Client: The target is a NUDIX hydrolase from Deinococcus: MPDIRLPVDGTVFTLRAGILCIRDGKLLVVSGDGFDFRYLPGGAVRTGEGSAQAAAREWTEETGLPPGPLRLAGVVENFFTLNGQTCHEIGFFYRMDAPEHWPGTLTTLLDQFDQRLEWLPLAELDTARVSPAVIRELLDLPPGEVRHLVQRG

The starting minibinder is: NKKKKKIRIILVIDENGKPLSALIFEDSKITDEIIEINEELIEKKNYEIIETEEHYDDDGELSEIIFKVRKKQ

The predicted pose of the binder on its target:
Amino acid sequence: MPDIRLPVDGTVFTLRAGILCIRDGKLLVVSGDGFDFRYLPGGAVRTGEGSAQAAAREWTEETGLPPGPLRLAGVVENFFTLNGQTCHEIGFFYRMDAPEHWPGTLTTLLDQFDQRLEWLPLAELDTARVSPAVIRELLDLPPGEVRHLVQRG
Amino acid sequence: NKKKKKIRIILVIDENGKPLSALIFEDSKITDEIIEINEELIEKKNYEIIETEEHYDDDGELSEIIFKVRKKQ
């Protein structure tokens, strides 16, 4: 099943799912060669796939670990430009508690073998470049709340 | 150093011994489910496993598993 990534009149439209995994005051993020920012574990939603299924699938593919329980925390409309390409992304972001057997240090090179998973202290979010930046508004929601956010630029 | 963490590792290396992936577990066991997931991911990335090394601690628990892999043609 192909990823949902559609050219629409000079813009690429994408559905994405991501995971907010927080442990001991740290957020699990992805970094890699060629990027000057960090992002959440996740990826494009495929046709016929729910966003929770996509989040779970991408998690396992990127970490080598089974997912824990997922709860939807937010939906983000993200408008950005990447390498000269105008992008319009709808992101479904799920909160996940870290499994009890979670590694203290995690390095995954399975995709291109140049990507790295890191535990980023929440205190560093203001100075770190984690995309999309509005996900910080999803980290401290009352239990059971789901938030709709818009990120431009 | 009254309480030492037990470290367990899943390591993937290429034919030359270059690390491609590492999962490091602190005070957690490497489960059969996690091993199977990682074997499947290696195959999905178009690698074949050419050698597997398993190392066990004094309690008989798996302490390290090393997959040596080769890119499929």

Consultant: Every structure and binding outcome here comes from computational prediction rather than measurement.

Client: Binder Phe25, on strand 2, rests against target Leu65 and Pro103. Does Phe25Leu make the association less stable?

Consultant: No, it is predicted to become more stable. Leucine keeps Leu65 and gives up Pro103. Among other shifts, binder Ala22 gains a backbone hydrogen bond with target Thr108, and binder Ser21 meets target Leu110. The smaller side chain may let the strand settle better. Phe25Leu enters the working design.

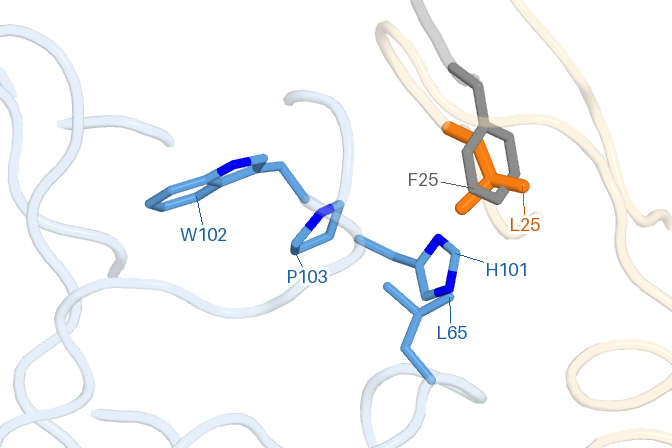
Phe25Leu, with the old side chain gray, the new one orange, and target Leu65, His101, Trp102 and Pro103 blue. Throughout, dashed lines are the polar contacts of just the one model drawn; only those that persist from model to model count as bonds in the text.

Client: On binder helix 1, Ile34 contacts target Leu65 and His101, while Lys45 grazes target Leu110 and Asp111. With Ile34Thr/Lys45Arg, is binding predicted to drop?

Consultant: Yes, it is. Arginine hydrogen-bonds to the Leu110 backbone, but threonine only skims its neighbours, and binder Ser28 loses its hydrogen bond to His101. The lost hydrophobic packing may outweigh the new bond.

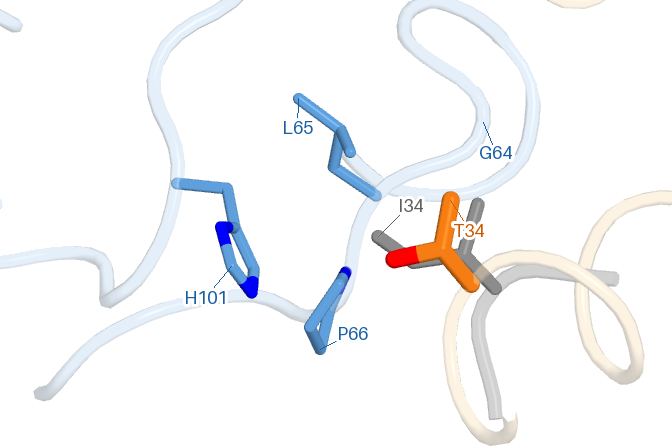
Ile34Thr beside target Gly64, Leu65, Pro66 and His101.

Client: Binder Ile24, on strand 2, lies against target Gly104, and its backbone bonds to that residue and target Thr107. Does Ile24Thr reduce affinity?

Consultant: No, predicted affinity stays about level. Threonine retains only the backbone bond with Gly104, which may be the contact that matters most here. The working design keeps isoleucine.

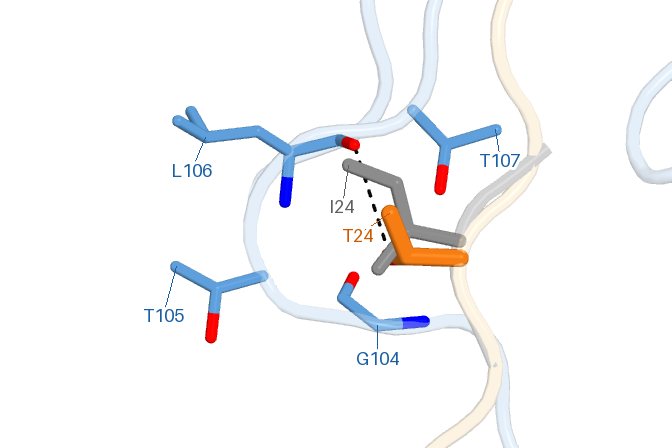
Ile24Thr along target Gly104 through Thr107.

Client: On the same strand, Ala22 pairs with the backbone of target Thr108, and Leu23 touches target Gly64, Leu65 and Thr107. How does Ala22Arg/Leu23Val rate: helpful, harmful or neutral?

Consultant: Helpful, by prediction. Arg22 adds another bond to Thr108 through its backbone, Val23 sits against target Thr63, and binder Ile24 reaches target Leu106. Compact valine favors strands and may improve their pairing, though this variant cannot separate the mutations. Both join the working design.

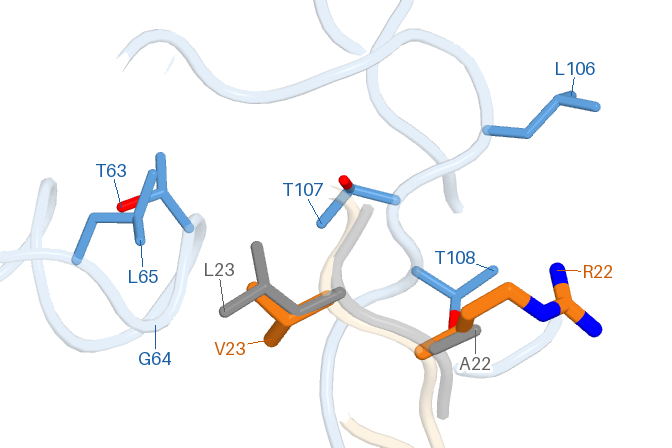
Ala22Arg/Leu23Val near target Thr63, Leu65, Thr107 and Thr108.

Client: Binder Pro19, in a loop, has no lasting target contact, while Ile24 now meets target Gly104, Leu106 and Thr107. What happens with Pro19Val/Ile24Thr?

Consultant: Predicted binding weakens. Val19 finds no partner either. Thr24 bonds to the backbone of target Gly104 and Thr105 but loses its packing, and binder Arg22 loses its extra bond. Ile24Thr is neutral in the earlier design, so the cost may come from a looser loop or from losing the newer Leu106 contact.

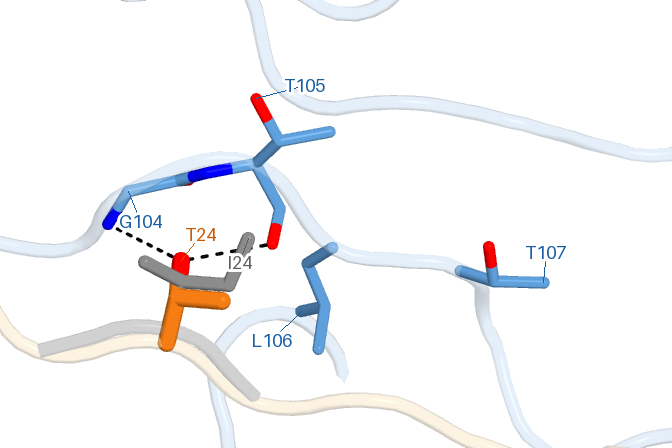
Ile24Thr beside target Gly104, Thr105, Leu106 and Thr107.

Client: Binder Lys29, also in a loop, just brushes target His101. Would Lys29Pro help or hurt?

Consultant: It is predicted to hurt badly. Proline makes no steady contact, and farther away the binder's Arg22 bonds to target Thr108 and Ser21 contact with target Leu110 disappear. Proline's restricted backbone may pull the preceding strand out of place.

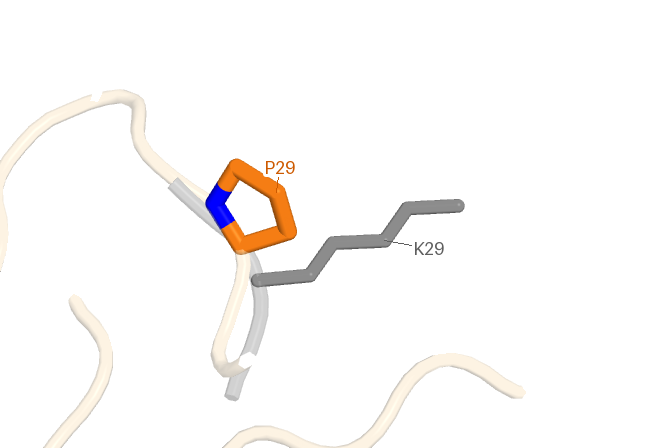
Lys29Pro, with no target residue near enough to show.

Client: Binder Ser21, on strand 2, touches target Leu110. Does Ser21Thr destabilize the association?

Consultant: No, modelled stability is about the same. Threonine keeps Leu110 and adds a hydrogen bond to the backbone of target Thr108, without evident benefit. Either small hydroxyl side chain seems to fit, and serine stays.

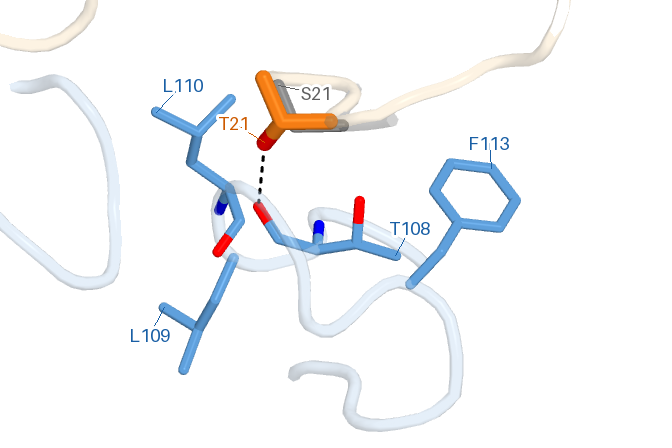
Ser21Thr near target Thr108, Leu109, Leu110 and Phe113.

Client: Binder Glu26, on strand 2, forms a salt bridge with target Arg23 and touches target Gly104. Binder Leu41, on the helix, leans on target Glu61. Suppose Glu26Phe/Leu41Gln goes in. Does binding drop?

Consultant: Yes, it is predicted to drop sharply. Phenylalanine keeps Gly104 but cannot form the salt bridge, while glutamine contacts target Glu61 and Leu109. Losing the charge pair, making the helix face more polar, or both could be responsible.

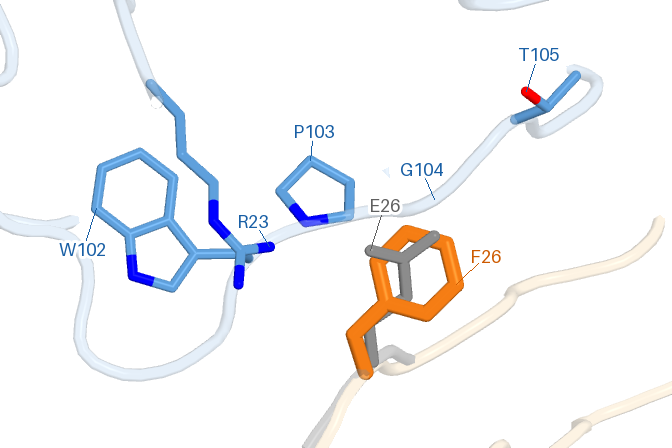
Glu26Phe near target Arg23 and Gly104.

Client: On the binder's helix, Glu33 rests on target Pro66, and Leu41 on target Glu61. Does Glu33Gln/Leu41Val reduce affinity?

Consultant: Yes, computed affinity falls greatly. No reliable bound arrangement emerges, so the new contacts are unknown. Valine is shorter and less suited to helices than leucine, which may matter, but Glu33Gln could contribute too.

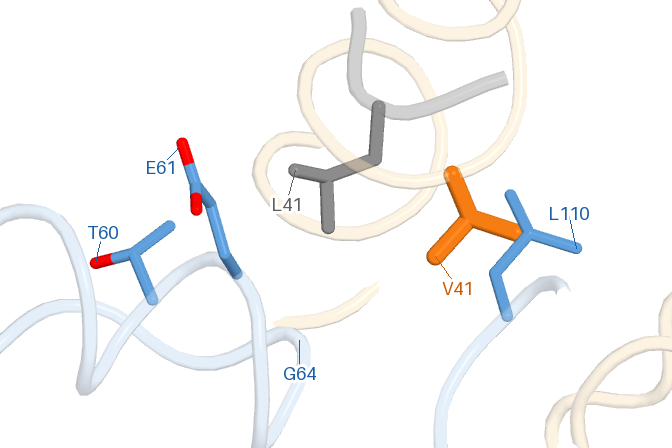
Leu41Val overlaid on the earlier design's pose, near target Thr60, Glu61, Gly64 and Leu110.

Client: Farther along that helix, Ile42 grazes target Leu110 and Lys45 lies against it. What is your rating of Ile42Thr/Lys45Leu?

Consultant: Strongly harmful to predicted binding. The binder's placement becomes uncertain, so contacts cannot explain the result or single out either mutation.

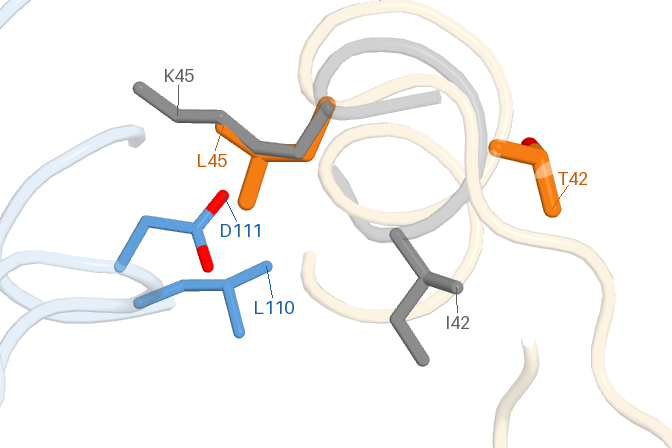
Ile42Thr/Lys45Leu overlaid on the earlier design's pose, beside target Leu110 and Asp111.

Client: Binder Arg22 bonds through its backbone to target Thr108, and binder Ile34 nestles against target Leu65 and His101. What if we go with Arg22Leu/Ile34Leu?

Consultant: Binding is expected to get much weaker, with no trustworthy pose to inspect. Position 34 may need isoleucine's particular shape, which would also fit the threonine variant, but neither replacement occurs alone.

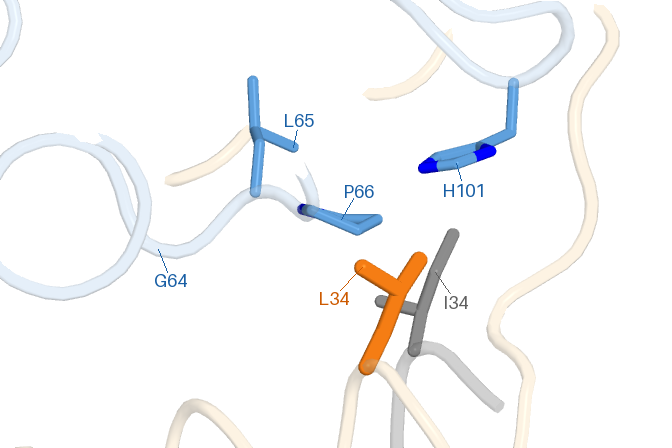
Ile34Leu near target Gly64, Leu65, Pro66 and His101.

Client: Given those backbone bonds from binder Arg22 to target Thr108, would Arg22Ala help or hurt?

Consultant: Neither, really, in the prediction. Alanine preserves the bonds, so the arginine side chain appears dispensable. This points to Leu23Val as the source of their earlier joint gain. The working design retains Arg22.

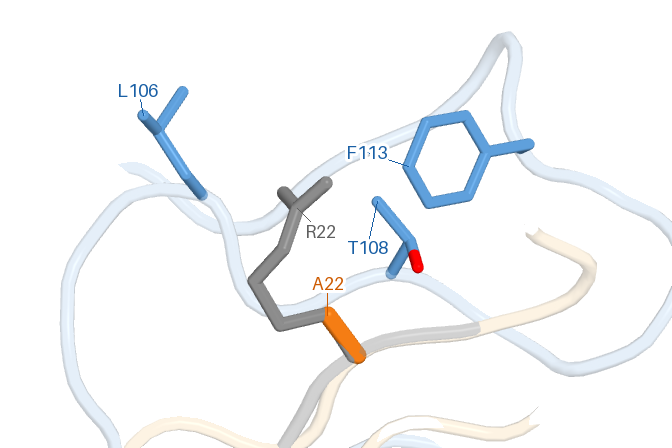
Arg22Ala near target Leu106, Thr108 and Phe113.

Client: Binder Val23 contacts target Thr63, next to where Arg22 pairs with target Thr108. Does Arg22Gln/Val23Gln make the complex less stable?

Consultant: Yes, modelled stability falls. Gln22 keeps the backbone pairing but loses the extra bond. Gln23 hydrogen-bonds to the Thr108 backbone and leaves Thr63. Since position 22 tolerates alanine, trading valine's packing for a polar contact is the likelier cause.

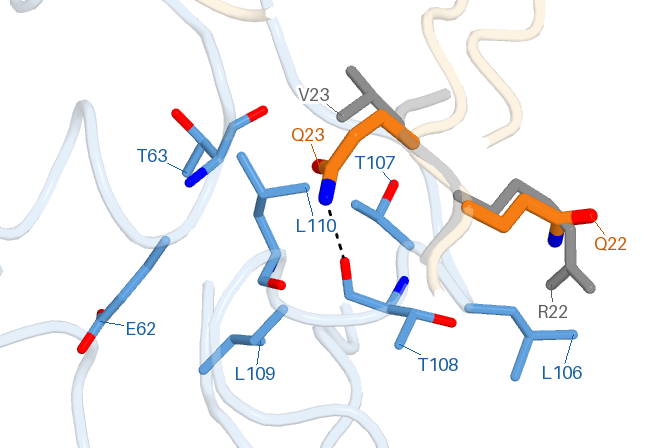
Arg22Gln/Val23Gln near target Glu62, Thr63 and Leu106 through Leu110.

Client: Binder Leu25 sits against target Leu65. Assuming Leu25Gly, is binding predicted to drop?

Consultant: Yes, steeply. Glycine loses Leu65 and only brushes target Trp102 and Gly104, while binder Val23 and Ile24 shed contacts too. Although leucine improves on phenylalanine, removing the side chain probably leaves a gap and loosens the strand.

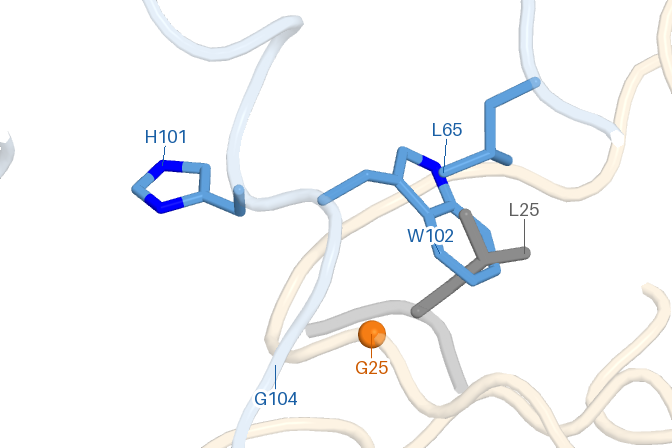
Leu25Gly near target Leu65, His101, Trp102 and Gly104.

Client: Binder Ser28, in the loop after strand 2, touches and hydrogen-bonds to target His101. Does Ser28Val lower affinity?

Consultant: Yes, predicted affinity is far lower. Valine contacts target His101 and Trp102, but the hydrogen bond is gone, and binder Val23 and Ile24 lose some packing. A small polar residue probably helps seat this loop and the adjoining strand.

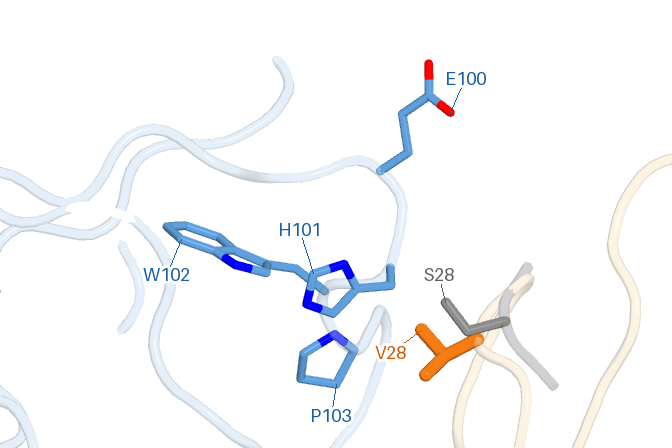
Ser28Val beside target Glu100, His101, Trp102 and Pro103.

Client: Binder Val23 meets target Thr63, and binder Lys45 meets target Leu110. Is Val23Leu/Lys45Tyr helpful, harmful or neutral?

Consultant: Very harmful, as modelled. Leucine shifts to target Leu65, tyrosine leaves Leu110 and scarcely reaches target Glu61, and binder Arg22 loses its extra bond. Undoing the valine probably costs something, and the bulky tyrosine may add to that.

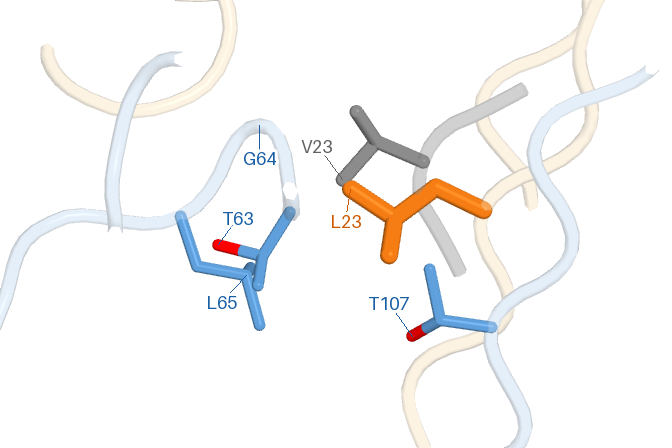
Val23Leu near target Thr63, Gly64, Leu65 and Thr107.

Client: Which design comes out best overall?

Consultant: The one carrying Ala22Arg/Leu23Val/Phe25Leu, which has a confidently modelled interface and is predicted to bind far better than the start: NKKKKKIRIILVIDENGKPLSRVILEDSKITDEIIEINEELIEKKNYEIIETEEHYDDDGELSEIIFKVRKKQ

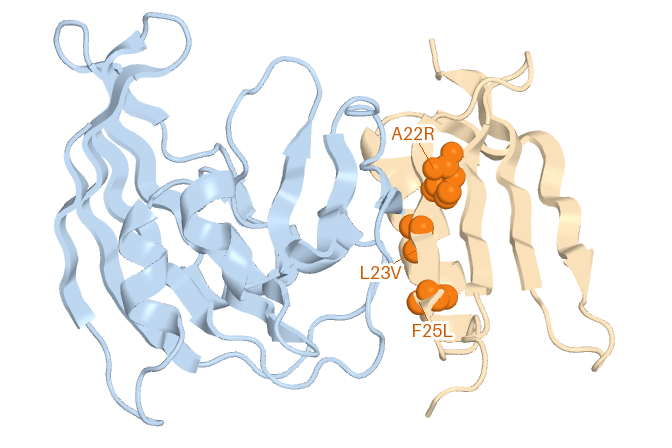
The final complex, with the target pale blue, the binder pale orange and the Ala22Arg/Leu23Val/Phe25Leu side chains as orange spheres.

Client: What does this target want from a binder?

Consultant: The predictions favor a binder strand whose backbone pairs with target Thr108 and Gly104 through positions 22 and 24, where side chains have some latitude. Beside them, they favor modestly sized hydrophobic residues: Val23 against target Thr63 and Leu25 against target Leu65. Serine or threonine suits binder position 21, and small, polar Ser28 suits target His101.

They also favor keeping the binder's acidic Glu26 by target Arg23, hydrophobic Ile34 and Leu41 by target Leu65 and Glu61, and Lys45 by target Leu110, although that evidence comes from paired mutations. In the binder, they argue against glycine at 25, valine at 28, proline at 29, and giving up hydrophobic packing merely to add a hydrogen bond.